The target is the death domain of the nuclear factor NF-kappa-B p100 subunit from Xenopus laevis.

Target sequence: VNVLALETNTVQRLEKLLNEGQTGADWTELASRLRLQSLVETYKNTSSPTESLLRNYELAGGNLKELINTLQSMGLNEGVELLCKSE

Starting minibinder: SGELRAVIQSVIDNNPEAFAQVIKDRAEAAGGPSPAMVARLREIRDIVRDKLKTDPKAKVVLDTVERLIKLLQ

In silico complex, binder last:
């Protein structure tokens, strides 16, 4: 249940889904819903904002269940399936 | 624990003030830190205290974490 333990392939697929996501369903919306919005300016011009967000989320005590529920609330069923399968 | 230390150093190098705000925002949203959150905060505190010996940017994170731990007593 440790986000840092996610397989590289899983993280890479989440990056594709979220780094280039539609407004309201991208990494910045994920950040807002997880109360990580203060990180957006730091990582917006990096190669993988999603990876950076997830590392900070885990450090702040975030867990996989909260992440899955959040993706589900955003309508990102592919993301939910990726995380449920990696368990 | 090696991965945790690496992520903490990345936070210190990039923008420790933003991360400190994340800790505060998430604790506030949860209605205060839980025992599990307190345990994580103590783990972060110990690592950041060690890093402060060589990196003064760690002080922002340390101050915030120590304040949150104190509020939970």
């Amino acid at each position: 249940v440790n986000v840092l333990a996610l397989e590289t392939n899983t993280v890479q697929r989440l990056e594709k889904l979220l780094n280039e996501g539609q407004t309201g369903a991208d990494w910045t919306e994920l950040a807002s819903r997880l109360r990580l919005q203060s990180l957006v300016e730091t990582y917006k011009n990096t190669s993988s904002p999603t990876e950076s967000l997830l590392r900070n989320y885990e450090l702040a005590g975030g867990n996989l269940k909260e992440l899955i529920n959040t993706l589900q609330s955003m309508g990102l069923n592919e993301g939910v399936e990726l995380l449920c399968k990696s368990e | 624990s090696g991965e945790l230390r690496a992520v903490i150093q990345s936070v210190i190098d990039n923008n420790p003030e933003a991360f400190a705000q994340v800790i505060k925002d998430r604790a506030e949203a949860a209605g205060g830190p839980s025992p599990a959150m307190v345990a994580r905060l103590r783990e972060i505190r110990d690592i950041v205290r060690d890093k402060l010996k060589t990196d003064p940017k760690a002080k922002v994170v340390l101050d915030t974490v120590e304040r949150l731990i104190k509020l939970l007593q």

All structures and binding changes here are computed rather than measured, and reflect how a structure prediction model rates each mutant's interface.

The first mutant, L4Y in the binder's helix 1, is predicted to improve binding. Leu4 of the binder touches only the target's Leu59, whereas the tyrosine also reaches Arg55 and hydrogen bonds to Glu58. That longer, polar-tipped side chain is a plausible source of the gain, although the pose also shifts and binder Asn15 loses its hydrogen bond to target Thr42. L4Y becomes the current lead.

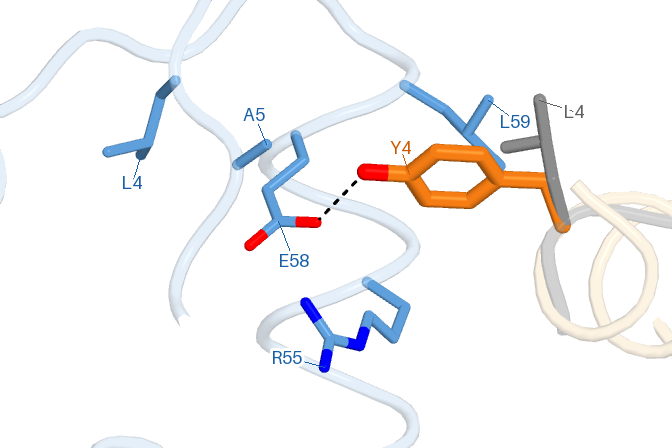
L4Y near target Arg55, Glu58 and Leu59, with the old binder laid onto the new pose, the old side chain gray, the new one orange and target residues blue. In every panel, a dashed line is a polar contact in that particular model; the description keeps to bonds found in a majority of the models.

With A36L in helix 3, predicted affinity is lower. The alanine only grazes the target's N-terminal Val1, Asn2 and Val3, while leucine rests against both valines. The added hydrophobic contact does not explain the decline, and the binder keeps Ala36.

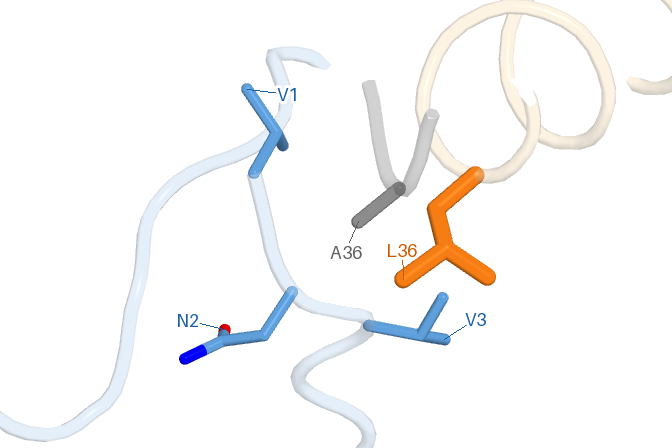
A36L beside target Val1, Asn2 and Val3.

Y4F removes the hydroxyl from the lead's tyrosine and is predicted to weaken binding. Phenylalanine retains target Leu59 but gives up Arg55 and the hydrogen bond to Glu58. This suggests that the hydroxyl contributes something the aromatic ring alone cannot, so Tyr4 stays.

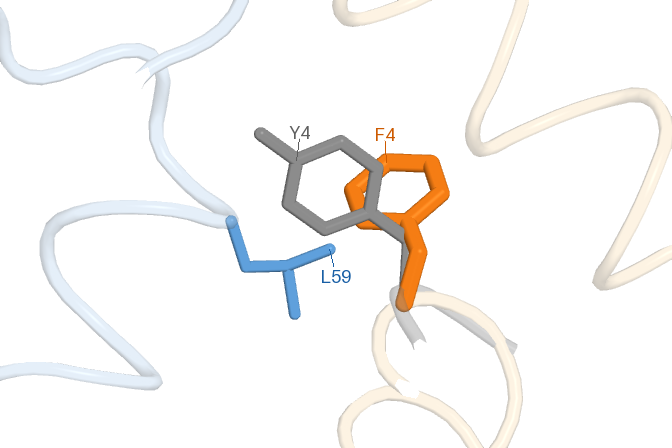
Y4F beside target Leu59, with the old binder laid onto the new pose.

In helix 2, F19V is predicted to be strongly deleterious. The lead's Phe19 makes only light contact with target Leu39 and Asn56, yet the valine mutant cannot be placed reliably on the target. The ring may fill space that supports the binding face, but there are no trustworthy new contacts to check this against.

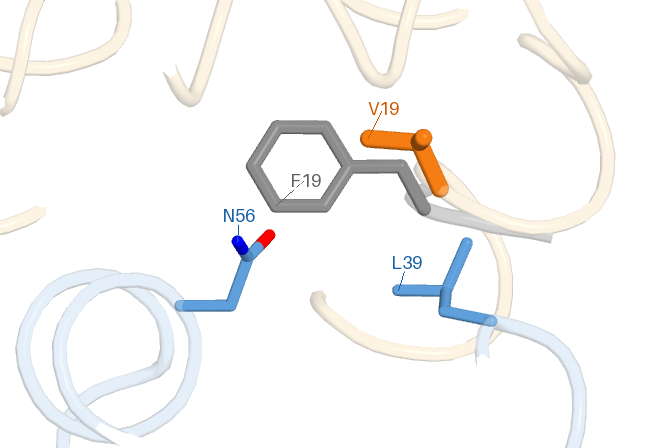
F19V laid onto the earlier design's pose, near target Leu39 and Asn56.

F19W, at the same site, is expected to reduce affinity sharply. Tryptophan turns the light contact with target Asn56 into a hydrogen bond, and contacts appear elsewhere with target Tyr43, Arg55 and Ala60. These gains do not account for the result; the indole may simply be too bulky here.

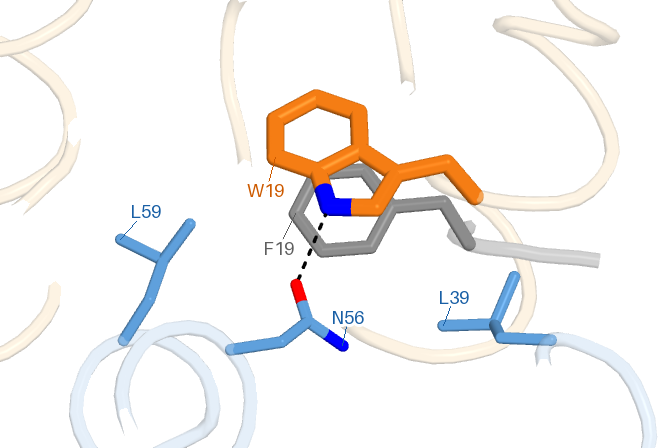
F19W among target Leu39, Asn56 and Leu59.

The swap N15S, in the loop between helices 1 and 2, is predicted to impair binding. Asn15 brushes target Ser38 and Leu39 in the current lead, while serine sits against Thr42. Farther away, binder Tyr4 loses its contact with target Arg55 and its hydrogen bond to Glu58, so the cost may be indirect. Asn15 is retained.

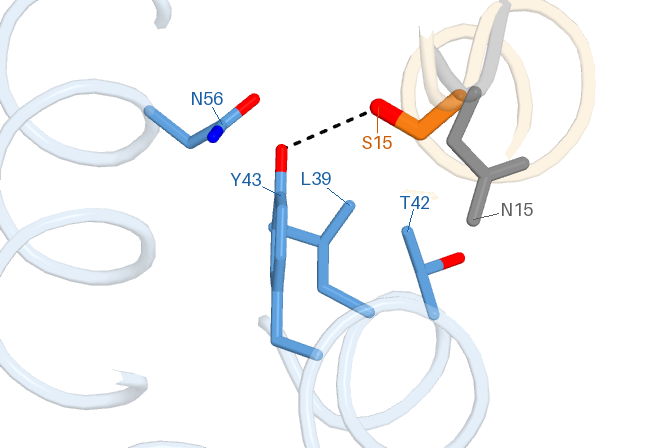
N15S near target Leu39, Thr42, Tyr43 and Asn56, with the old binder laid onto the new pose.

Predicted affinity is much lower for F19H. Histidine engages target Leu39 and Asn56 more closely than phenylalanine does and hydrogen bonds to Tyr43 and Asn56, while binder Arg40 loses a hydrogen bond to the target backbone. Taken with valine and tryptophan, this suggests that position 19 prefers a nonpolar ring of phenylalanine's size, even when a replacement offers hydrogen bonds. The lead keeps Phe19.

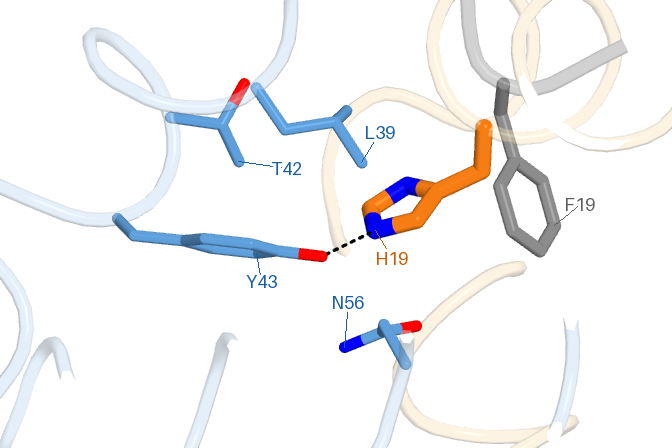
F19H among target Leu39, Thr42, Tyr43 and Asn56.

A18G, in helix 2, is predicted to be beneficial. Alanine lies against target Leu39, whereas glycine only skims Ser38 and Leu39. Nearby, binder Asn15 gains a hydrogen bond to the backbone of target Ser38, and binder Val22 meets Leu39. Glycine usually costs helix stability, but losing the methyl group may let these neighbors settle closer to the target helix. The current lead is now L4Y/A18G.

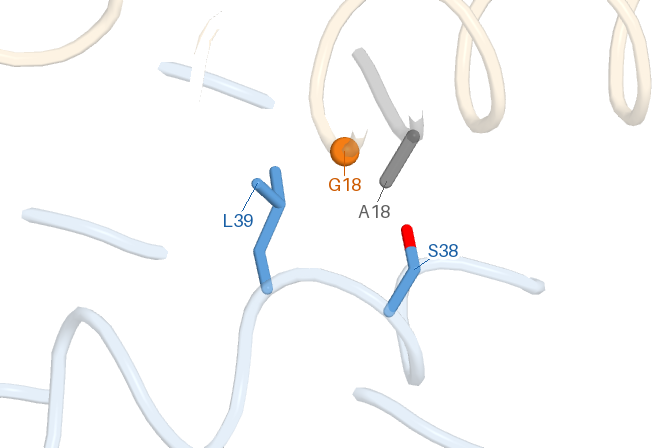
A18G beside target Ser38 and Leu39.

Farther along helix 2, I23L is expected to enhance affinity. Isoleucine has no consistent contact with the target, while leucine reaches its Ala60. Moving the branch point one carbon outward probably brings a methyl group within range of this small hydrophobic residue. The swap is carried forward, giving L4Y/A18G/I23L.

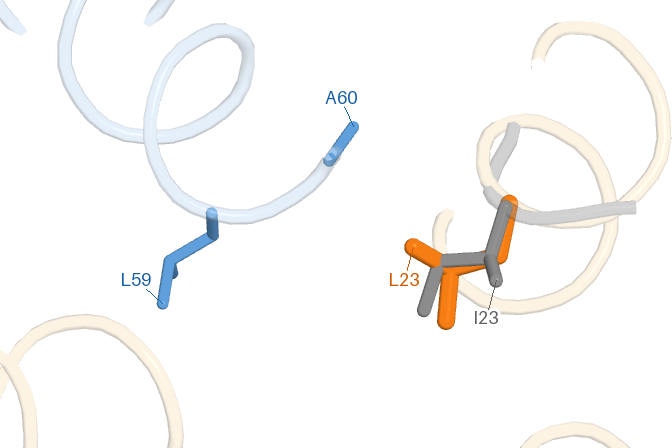
I23L beside target Leu59 and Ala60.

The helix 2 mutant A29E is predicted to be neutral. Alanine already touches target Arg35, and glutamate forms a salt bridge with it. Other contacts rearrange, and the hydrogen bond from binder Asn15 to target Thr42 disappears. Such losses, or the cost of desolvating the charges, may cancel the benefit of the ion pair. Ala29 stays.

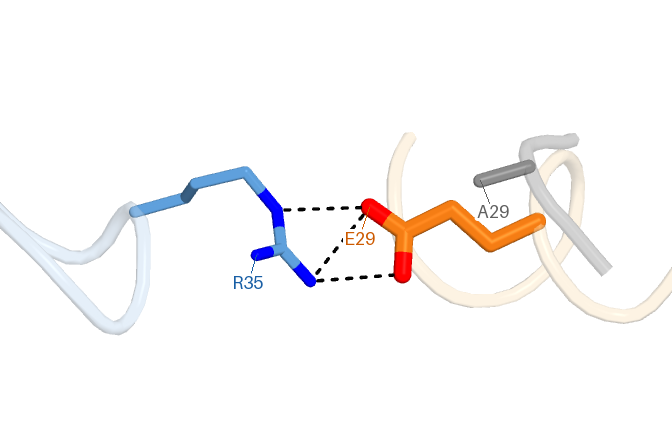
A29E beside target Arg35, with the old binder laid onto the new pose.

R26M, also in helix 2, is predicted to weaken binding substantially. The arginine lies against target Tyr57, hydrogen bonds to the backbone of Leu34 and forms a salt bridge with Glu66. Methionine keeps Tyr57 and adds Ala60, but makes neither polar interaction. Hydrophobic contact alone appears to be a poor substitute.

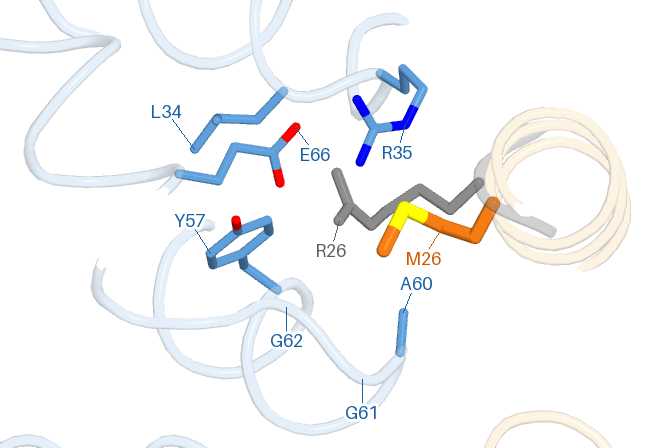
R26M among target Leu34, Tyr57, Ala60 and Glu66.

For L23V, predicted affinity falls far below that of the current lead. The shorter valine scarcely reaches target Ala60, where leucine makes steady contact. Both valine and isoleucine branch next to the backbone and fare worse than leucine, which points to reach, and perhaps helix propensity, as leucine's advantage.

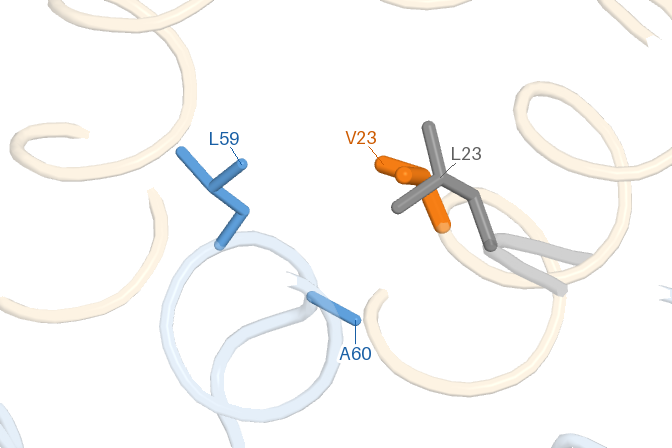
L23V beside target Leu59 and Ala60.

In helix 3, R40L is predicted to impair binding severely. Arg40 contacts target Val3 and Leu59 and hydrogen bonds to the target backbone at Leu4 and Glu58. Leucine touches only Val1 and Val3, and its side chain cannot donate hydrogen bonds. The likely cost is the loss of a link that holds both the target's N-terminal segment and the helix carrying Glu58.

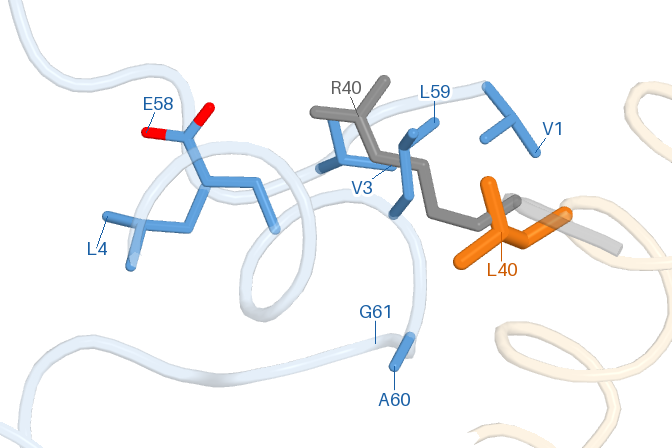
R40L near target Val1, Val3, Leu4, Glu58 and Leu59.

R26K preserves the positive charge and is expected to reduce affinity greatly. Lysine keeps the contact with target Tyr57 and the salt bridge to Glu66, but lacks the hydrogen bond to the Leu34 backbone. Methionine loses that same bond, so arginine's guanidinium group seems to matter for its hydrogen bonding geometry, beyond its charge. The binder keeps Arg26.

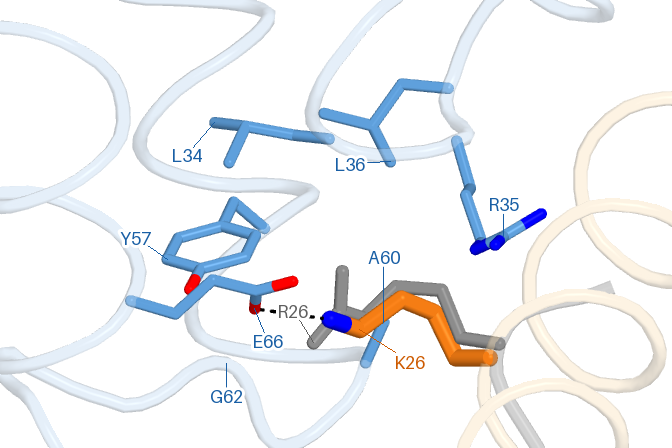
R26K among target Leu34, Tyr57 and Glu66.

The helix 1 swap V11Y is predicted to be highly deleterious. Val11 sits against target Leu39, and with tyrosine there is no dependable model of the complex. Crowding by the large ring is a reasonable guess, though no new contacts can confirm it.

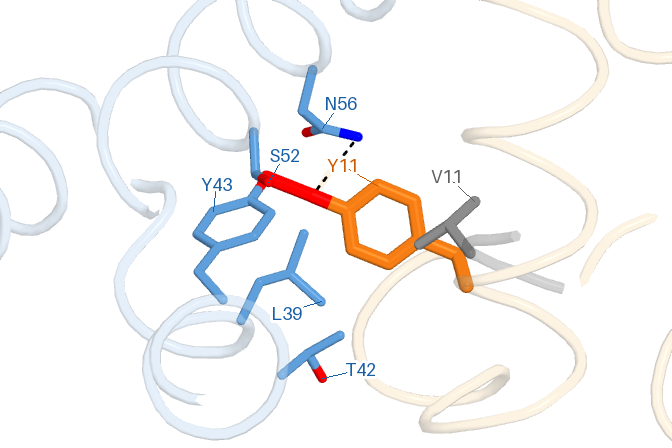
V11Y near target Leu39, Thr42, Tyr43, Ser52 and Asn56.

V11L leaves predicted affinity about the same. Leucine contacts target Leu39 just as valine does. Elsewhere, binder Met37 gains contact with target Ala60, while binder Phe19 loses target Leu39 and Leu59. The site appears to tolerate a slightly larger aliphatic group without profiting from it, and Val11 stays.

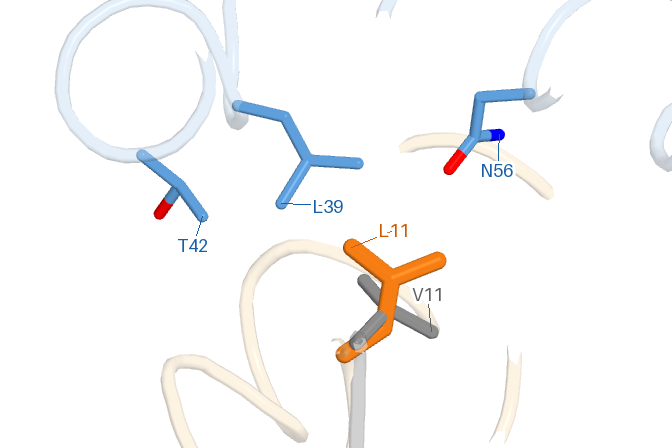
V11L near target Leu39, Thr42 and Asn56.

The best design of the series is L4Y/A18G/I23L, with a confidently modelled interface and a predicted affinity far higher than that of the start.

Final sequence: SGEYRAVIQSVIDNNPEGFAQVLKDRAEAAGGPSPAMVARLREIRDIVRDKLKTDPKAKVVLDTVERLIKLLQ

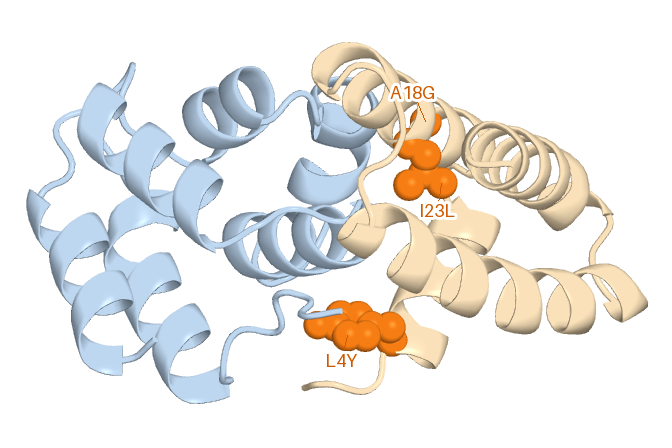
The final complex, with the target pale blue, the binder pale orange and the L4Y/A18G/I23L swaps as orange spheres.

The predictions favor a binder that covers the target's hydrophobic Leu39, Leu59 and Ala60 and secures that surface with two arginines. Binder Arg26 links the target's Leu34 backbone, Tyr57 and Glu66, while binder Arg40 hydrogen bonds to the target backbone at Leu4 and Glu58. Position 4 does best with a tyrosine that can hydrogen bond to target Glu58. In the nonpolar part of the binder's face, the preferences are phenylalanine at 19, leucine at 23 and a modest aliphatic residue at 11, with glycine favored over alanine at 18. Asparagine is preferred to serine in the loop at 15. Binder Val7, Ile8 and Ile44 also contact target Leu59, though no mutant tests them.

The predictions argue against methionine or even lysine at binder position 26, leucine at 36 or 40, a bulky ring at 11, beta-branched residues at 23, and changes to the size or polarity of Phe19. An extra hydrogen bond at 19 or salt bridge at 29 brings no predicted gain, so a new contact is best judged together with what happens across the rest of the interface.